Scientist: The target is a DUF4082 domain-containing protein from Flavobacterium. Its site mixes nonpolar strand residues with acidic and basic side chains, so a binder has to cover greasy surface without stranding charges away from water.

The target sequence is: MKTIKLYLIAVLGILSLVSCKNDDEFYNAVYISVPNLITIDTPGSYAVGDNVAFHTDFSRYQDENGLSTQLDIYITSQAESFGFAYRLEKETAPDVWTSILLNEDEYSVAEAVYQSGTMTYKCDKAIALTSAGEYRLSFGESYTGNQSTDLISRNPSNKTSVRITTNANSLDAQGYYYFTVN

The starting minibinder, of 69 residues, is: QVELTPEQQRLLDKLRKRAPDVSVDYDEDRDDYYFSLKGDDGRYHRIYLKGYSYSYLLAMALIILGEVQ

Folding the sequences together gives this model.
Amino acid sequence: MKTIKLYLIAVLGILSLVSCKNDDEFYNAVYISVPNLITIDTPGSYAVGDNVAFHTDFSRYQDENGLSTQLDIYITSQAESFGFAYRLEKETAPDVWTSILLNEDEYSVAEAVYQSGTMTYKCDKAIALTSAGEYRLSFGESYTGNQSTDLISRNPSNKTSVRITTNANSLDAQGYYYFTVN
Amino acid sequence: QVELTPEQQRLLDKLRKRAPDVSVDYDEDRDDYYFSLKGDDGRYHRIYLKGYSYSYLLAMALIILGEVQ
Repeated sequence: MKTIKLYLIAVLGILSLVSCKNDDEFYNAVYISVPNLITIDTPGSYAVGDNVAFHTDFSRYQDENGLSTQLDIYITSQAESFGFAYRLEKETAPDVWTSILLNEDEYSVAEAVYQSGTMTYKCDKAIALTSAGEYRLSFGESYTGNQSTDLISRNPSNKTSVRITTNANSLDAQGYYYFTVN
Repeated sequence: QVELTPEQQRLLDKLRKRAPDVSVDYDEDRDDYYFSLKGDDGRYHRIYLKGYSYSYLLAMALIILGEVQ
């Protein structure tokens, strides 16, 4: 066993709110599945100078895995945002795909930021398309497959972590939204 | 005891440069390895490895570390 202290993170199922205790080495997590929280704009055609764009705008109140009452993910986590992965690639040779974002070896990270006025987590991401070609957008993968991705709560406080498995629209079986820029 | 794939080992090596206290352990109940990573919230988070790509696991780790661009 490694020299780190015992770590116990609840990975499965729905967790009750845990009383704050004085052991900062243990971390409770709530995992929920909420479909369709990421929306890709699919305008039908793209030209050089256009943007490919995706969004979130989801309530702090979410259904919790078969329960009749909603989970308040803001009170549970105190999350200022939910982070999620995305990647934009261009086909630079037949079946050779190259990331065009600054983090070429890695997924980039977007944030759905809490909006107190509407009680929602909002992301508006737009990426300028500077050259013609074939492109694909993806959001990583979750444990359940390539068409799902995880939103991970970020908080600076002693609250329960929340992880949301969701999906974007218009992804194929391998988790890509393909489009052509003319 | 730790039996990481070469790709998982590359990820661990990369994470240790950013977070020297990152560790890996085995969860018998899930039959899965996980990285234990201290987040920018001061708490330890588990990143379970089975079924995830290198790039996705790295993005999850960056989110936990608070290195969002």

Colleague: All the structures and binding outcomes here are computed, not measured.

Scientist: The first mutant changes serine 55 to alanine and leucine 58 to tyrosine, in the binder's second helix. The old residues rest on target Tyr107 and Glu106, respectively. What happens?

Colleague: Predicted binding is improved, and this becomes the best design so far, the basis for the next edits. Both positions keep their partners as the binder shifts. Binder Ile63 gains a backbone hydrogen bond to target Arg154, while binder Arg43 loses one to the side chain of target Asn158. Alanine's preference for helices or tyrosine's broader surface may help.

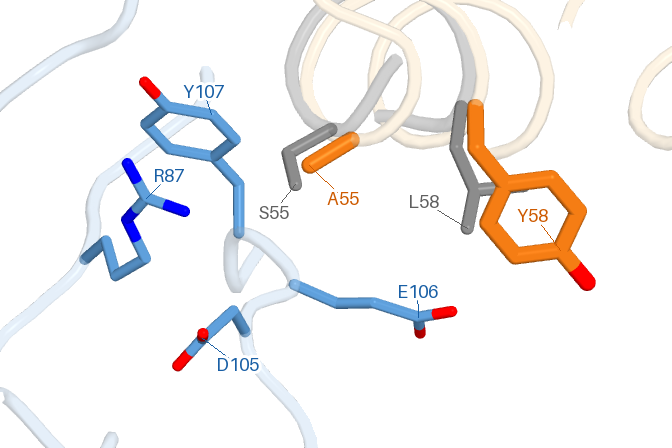
Serine 55 to alanine and leucine 58 to tyrosine near target Glu106 and Tyr107, with old side chains gray, new ones orange and target residues blue. Only one of the repeated predictions is pictured each time, with dashes for its possible hydrogen bonds; the description keeps to bonds found in a majority of the models.

Scientist: What about histidine 45 to tyrosine with alanine 55 to threonine? The histidine, on the third strand, grazes target Ser161 and Arg163, and the alanine meets target Tyr107.

Colleague: Computed binding goes down, so neither edit stays. No reliable placement emerges, leaving no contacts to explain why.

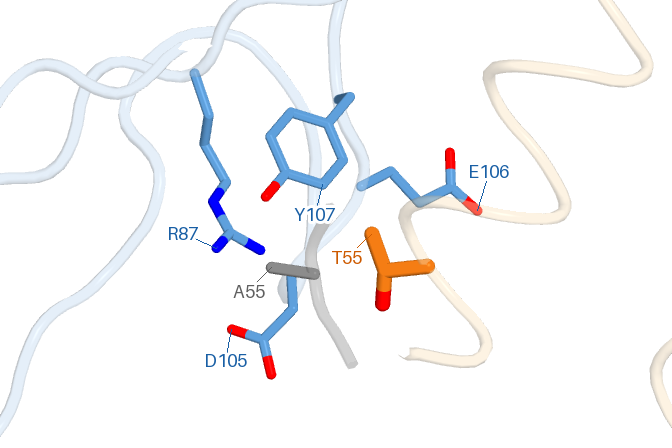
Alanine 55 to threonine near target Glu106 and Tyr107.

Scientist: Take lysine 14 to tyrosine, arginine 43 to lysine, tyrosine 44 to arginine and tyrosine 52 to serine. In order, the originals meet target Glu106 through a salt bridge, Asn158 and Lys159, Phe26, and Glu141 and Ser142.

Colleague: That mutant is expected to be a weaker binder and is dropped. Its position on the target is uncertain, and no single edit can be blamed.

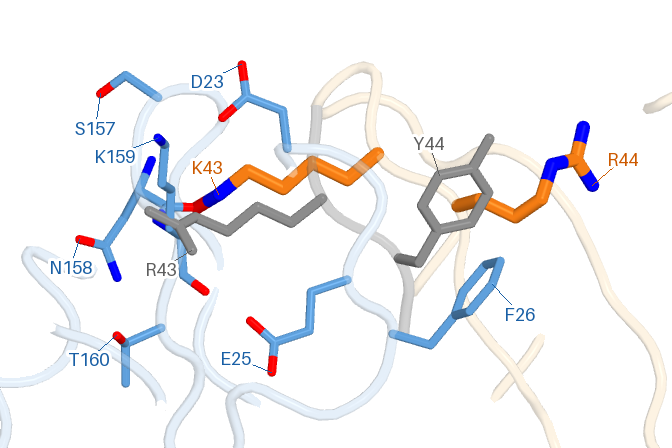
Arginine 43 to lysine and tyrosine 44 to arginine near target Phe26, Asn158 and Lys159.

Scientist: And tyrosine 52 to threonine, serine 53 to asparagine, alanine 55 to serine and alanine 59 to isoleucine? The first two are loop residues by target Glu141, and both alanines lie against target Tyr107.

Colleague: Predicted binding is reduced, and the edits are discarded. Branched isoleucine might crowd the helix face, but without a dependable complex that is a guess.

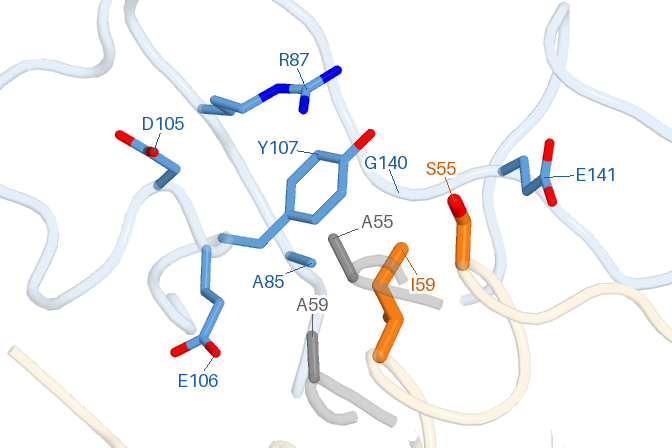
Alanine 59 to isoleucine and alanine 55 to serine near target Ala85 and Tyr107.

Scientist: How about aspartate 40 to glutamate alone? This loop residue forms a salt bridge with target Arg154.

Colleague: Computed binding goes up, and the edit is kept. The bridge persists, and glutamate's extra methylene may let it form more comfortably. Binder Arg43 gains a hydrogen bond to the backbone of target Lys159, while binder Ile63 loses its bond to target Arg154.

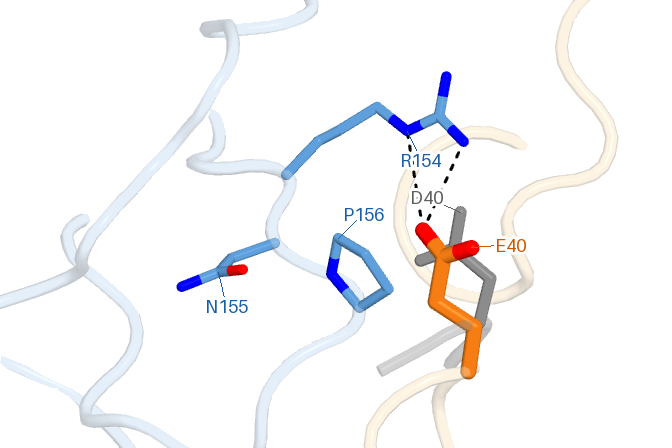
Aspartate 40 to glutamate near target Arg154.

Scientist: Now arginine 43 to lysine, tyrosine 44 to arginine, tyrosine 52 to threonine and alanine 55 to serine. The original arginine contacts target Asn158 and Lys159, the alanine contacts target Tyr107, and neither tyrosine touches much.

Colleague: Predicted binding is reduced, so none is retained. Binder Arg44 reaches target Phe26 and binder Thr52 bonds to the backbone of target Glu141, but binder Tyr56 loses its hydrogen bond to the side chain of target Asp150. That loss may outweigh the gains.

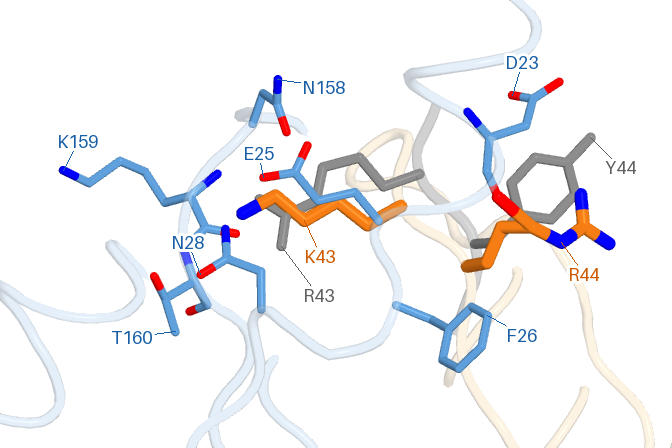
Arginine 43 to lysine and tyrosine 44 to arginine near target Phe26, Asn28 and Asn158.

Scientist: What of tyrosine 52 to threonine with tyrosine 58 to leucine? The former skims the target around Glu141, and the latter brushes target Glu106.

Colleague: Computed binding goes down sharply, and both edits are set aside. No trustworthy arrangement is found, and those light contacts don't explain so large a fall.

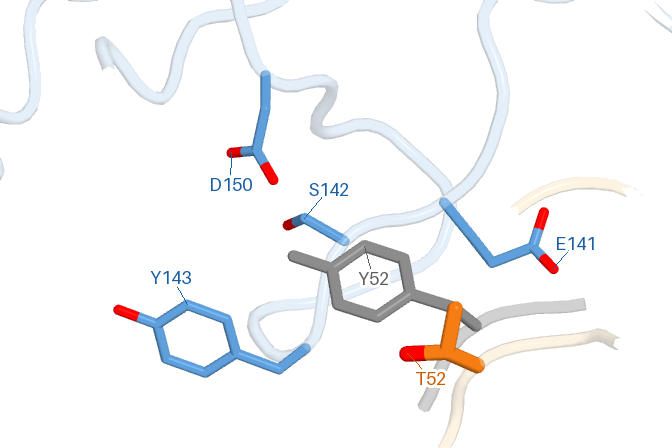
Tyrosine 52 to threonine near target Glu141, Ser142 and Tyr143.

Scientist: And serine 53 to phenylalanine with tyrosine 58 to lysine? The serine hydrogen bonds to target Glu141 through backbone and side chain, while the tyrosine brushes target Glu106.

Colleague: This is expected to be a much weaker binder and isn't kept. Its placement is unresolved, though losing serine's hydroxyl, a good partner for a carboxylate, could contribute.

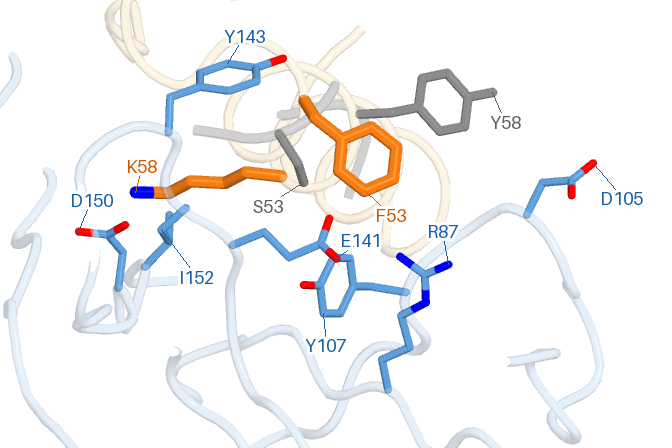
Tyrosine 58 to lysine and serine 53 to phenylalanine, laid onto the earlier design's pose, near target Tyr107 and Glu141.

Scientist: Next is arginine 43 to lysine with isoleucine 63 to methionine. The arginine meets target Asn158 and Lys159. The isoleucine, on the second helix, covers target Gly83, Phe84, Val109, Ile152 and Arg154.

Colleague: Predicted binding is greatly reduced, so the best design so far stands. Methionine covers the same patch plus target Ala85, but the binder shifts, its Lys43 makes only faint contact, and its Tyr56 loses the bond to target Asp150. The patch may prefer isoleucine's compact shape, though that edit isn't isolated.

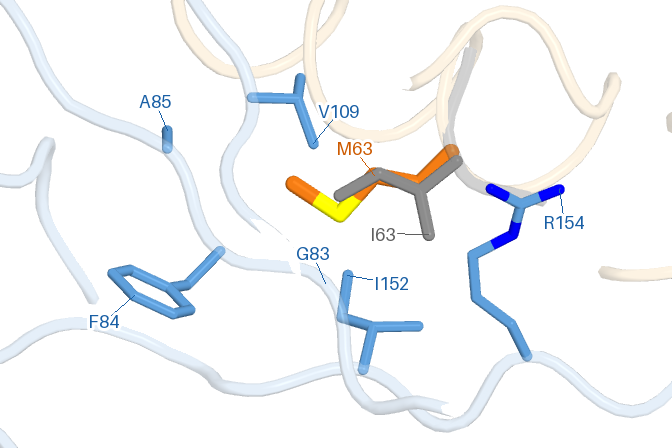
Isoleucine 63 to methionine near target Phe84, Val109 and Ile152.

Scientist: Consider lysine 14 to glutamine, arginine 43 to glycine, tyrosine 56 to isoleucine and alanine 59 to leucine. The lysine pairs with target Glu106, the arginine meets target Asn158, and the alanine touches target Tyr107. The tyrosine lies on target Ala85, Tyr107 and Gly140 and hydrogen bonds to Thr149 and Asp150.

Colleague: Computed binding goes down steeply, and the mutant is dropped. The binder sits differently, with its Leu59 on the patch its Ile63 had covered. Isoleucine at 56 cannot make tyrosine's side-chain hydrogen bonds, which may help unseat the helix.

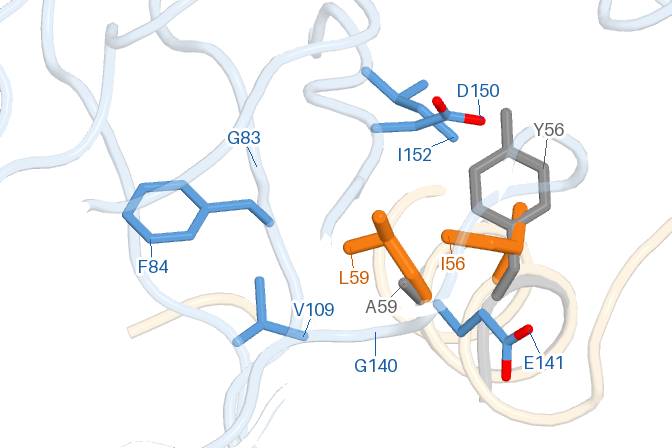
Tyrosine 56 to isoleucine and alanine 59 to leucine, with the old binder laid onto the new pose, near target Phe84, Asp150 and Ile152.

Scientist: What about histidine 45 to tyrosine with tyrosine 52 to serine? Both touch the target lightly, around Arg163 and Glu141 respectively.

Colleague: A far weaker binder is expected, and neither edit stays. There is no credible complex to show why.

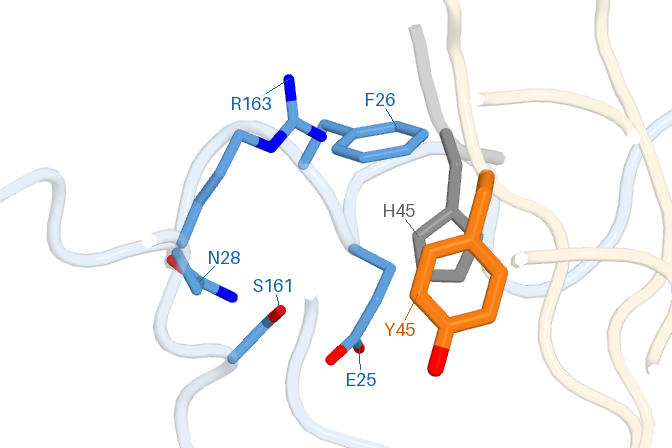
Histidine 45 to tyrosine near target Ser161 and Arg163.

Scientist: And arginine 43 to threonine with isoleucine 47 to tryptophan, on the third strand? The arginine bonds to the backbone of target Lys159, and the isoleucine grazes target Arg163.

Colleague: Predicted binding is reduced, so both are discarded. Threonine rests on target Lys159 and Thr160 without that bond, and tryptophan finds no lasting partner. Binder Tyr56 again loses its bond to target Asp150, a plausible cost.

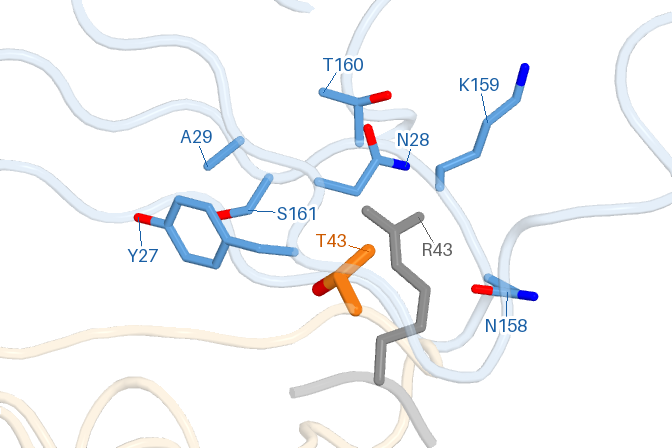
Arginine 43 to threonine near target Asn158, Lys159 and Thr160.

Scientist: How about tyrosine 44 to phenylalanine, on that strand, with leucine 62 to lysine, on the second helix? Neither original steadily touches the target.

Colleague: Computed binding goes up, and both carry forward. Binder Phe44 makes backbone hydrogen bonds with target Glu25 and Tyr27. Binder Lys62 forms a salt bridge with target Asp105, bonds to the backbone of target Tyr107 and leans on target Val109. Binder Asp41 also engages target Tyr27. These gains seem to outweigh binder Arg43 losing its contacts and facing the like charge of target Lys159.

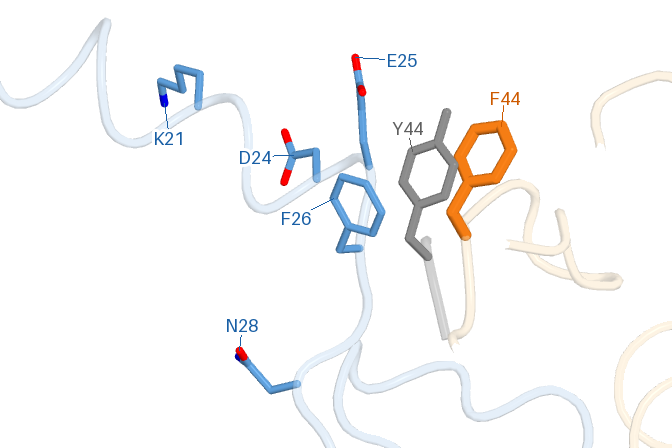
Tyrosine 44 to phenylalanine near target Glu25 and Phe26.

Scientist: Then isoleucine 47 to leucine with methionine 60 to leucine? The isoleucine now has no stable partner, and the helical methionine sits on target Ile152.

Colleague: This is expected to be a stronger binder and becomes the best design so far. Binder Leu47 brushes target Arg163, binder Leu60 and Ile64 both meet target Ile152, and binder Ile63 settles against target Arg154. Snugger nonpolar packing may be the reason, although binder Ser53 loses a hydrogen bond to target Glu141.

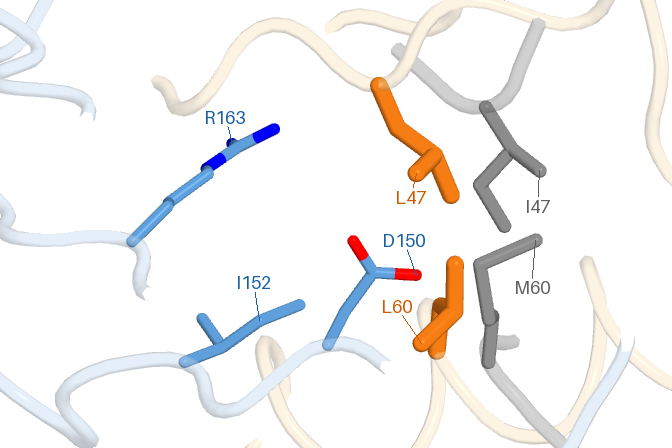
Methionine 60 to leucine and isoleucine 47 to leucine near target Ile152 and Arg163.

Scientist: Take valine 24 to tyrosine, arginine 30 to phenylalanine, leucine 37 to isoleucine and tyrosine 52 to lysine. The valine and leucine are strand residues without steady contacts, the arginine grazes target Tyr31, and the tyrosine lies along target Glu141, Ser142 and Tyr143.

Colleague: Predicted binding is improved, and all four stay. Of these, only binder Lys52 reaches the target, lightly, at Glu141 and Asp150. Its charge may suit those acids, but the contacts don't really explain the gain.

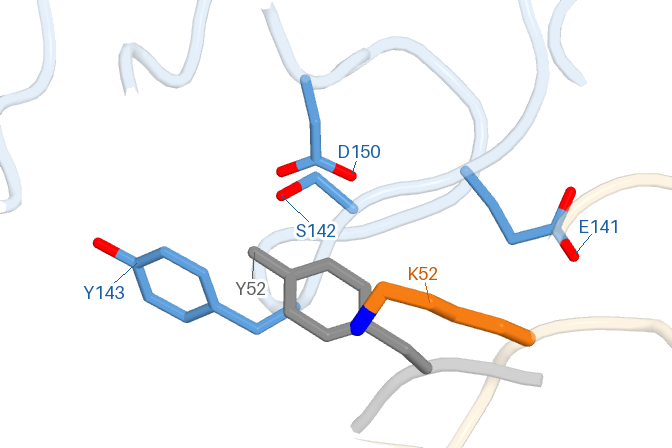
Tyrosine 52 to lysine near target Glu141 and Asp150.

Scientist: What about lysine 14 to tyrosine with histidine 45 to tyrosine? The lysine, on the first helix, now lacks a steady partner, and the histidine rests on target Tyr27.

Colleague: Computed binding goes down a long way, so neither is kept. Binder Tyr45 meets target Ser161 instead. Binder Lys62 gains a salt bridge with target Glu106, but binder Glu40 loses its bridge to target Arg154, which may matter more.

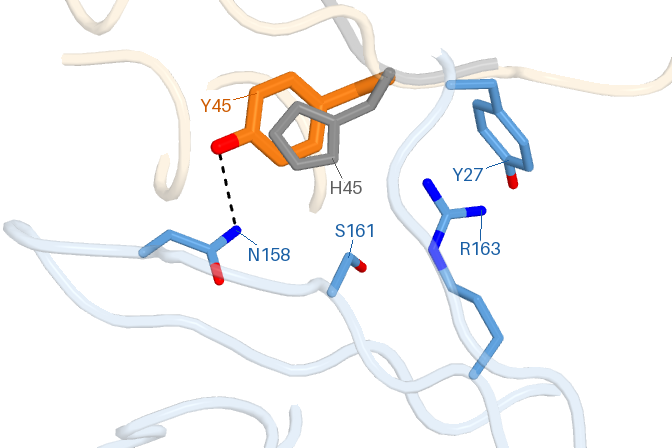
Histidine 45 to tyrosine near target Tyr27 and Ser161.

Scientist: And serine 23 to aspartate, glutamate 40 to lysine, arginine 43 to histidine and isoleucine 64 to valine? The serine has no regular contact, the glutamate pairs with target Arg154, the arginine skims target Phe26, Asn158 and Lys159, and the isoleucine touches target Ile152.

Colleague: Predicted binding is reduced, and the edits are dropped. Binder His43 lies on target Lys159, and binder Val64 still reaches target Ile152. Binder Lys40 puts a positive charge beside target Arg154, so repulsion is a likely contributor.

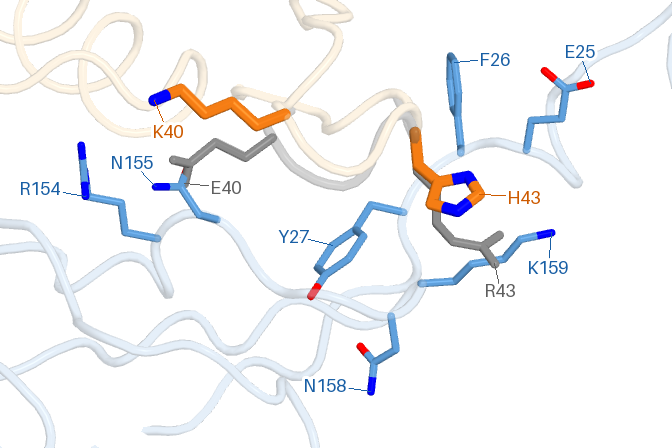
Arginine 43 to histidine and glutamate 40 to lysine near target Arg154 and Lys159.

Scientist: Which design is best overall?

Colleague: The fifteenth mutant, which holds all the retained edits. Its predicted binding is greatly improved over the start, and its interface is modelled with confidence.

Its sequence is: QVELTPEQQRLLDKLRKRAPDVSYDYDEDFDDYYFSIKGEDGRFHRLYLKGKSYAYLYALAKIILGEVQ

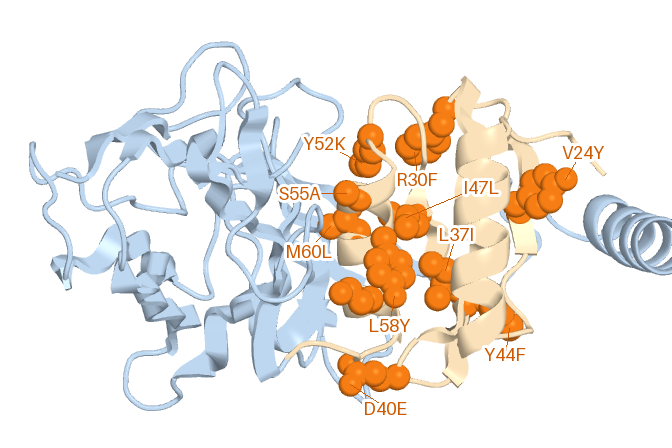
The whole final complex, with the target pale blue, the binder pale orange and side chains that differ from the start as orange spheres.

Scientist: So what does this target want from a binder?

Colleague: The predictions favor a helix that lays aliphatic side chains, binder Leu60, Ile63 and Ile64, around target Ile152, with binder Ala55 and Tyr58 by target Tyr107 and Glu106. They favor polar anchors too: the hydroxyl of binder Tyr56 at target Asp150, binder Ser53 at target Glu141, and an acid at binder position 40 facing target Arg154. Glutamate there is the only edit shown to help on its own.

They disfavor mutants that break that salt bridge or the Tyr56 hydrogen bond. Tyrosine at binder position 45, serine or threonine at 55, larger residues at 59 and methionine at 63 also look worth avoiding, though each of those edits appears only alongside others.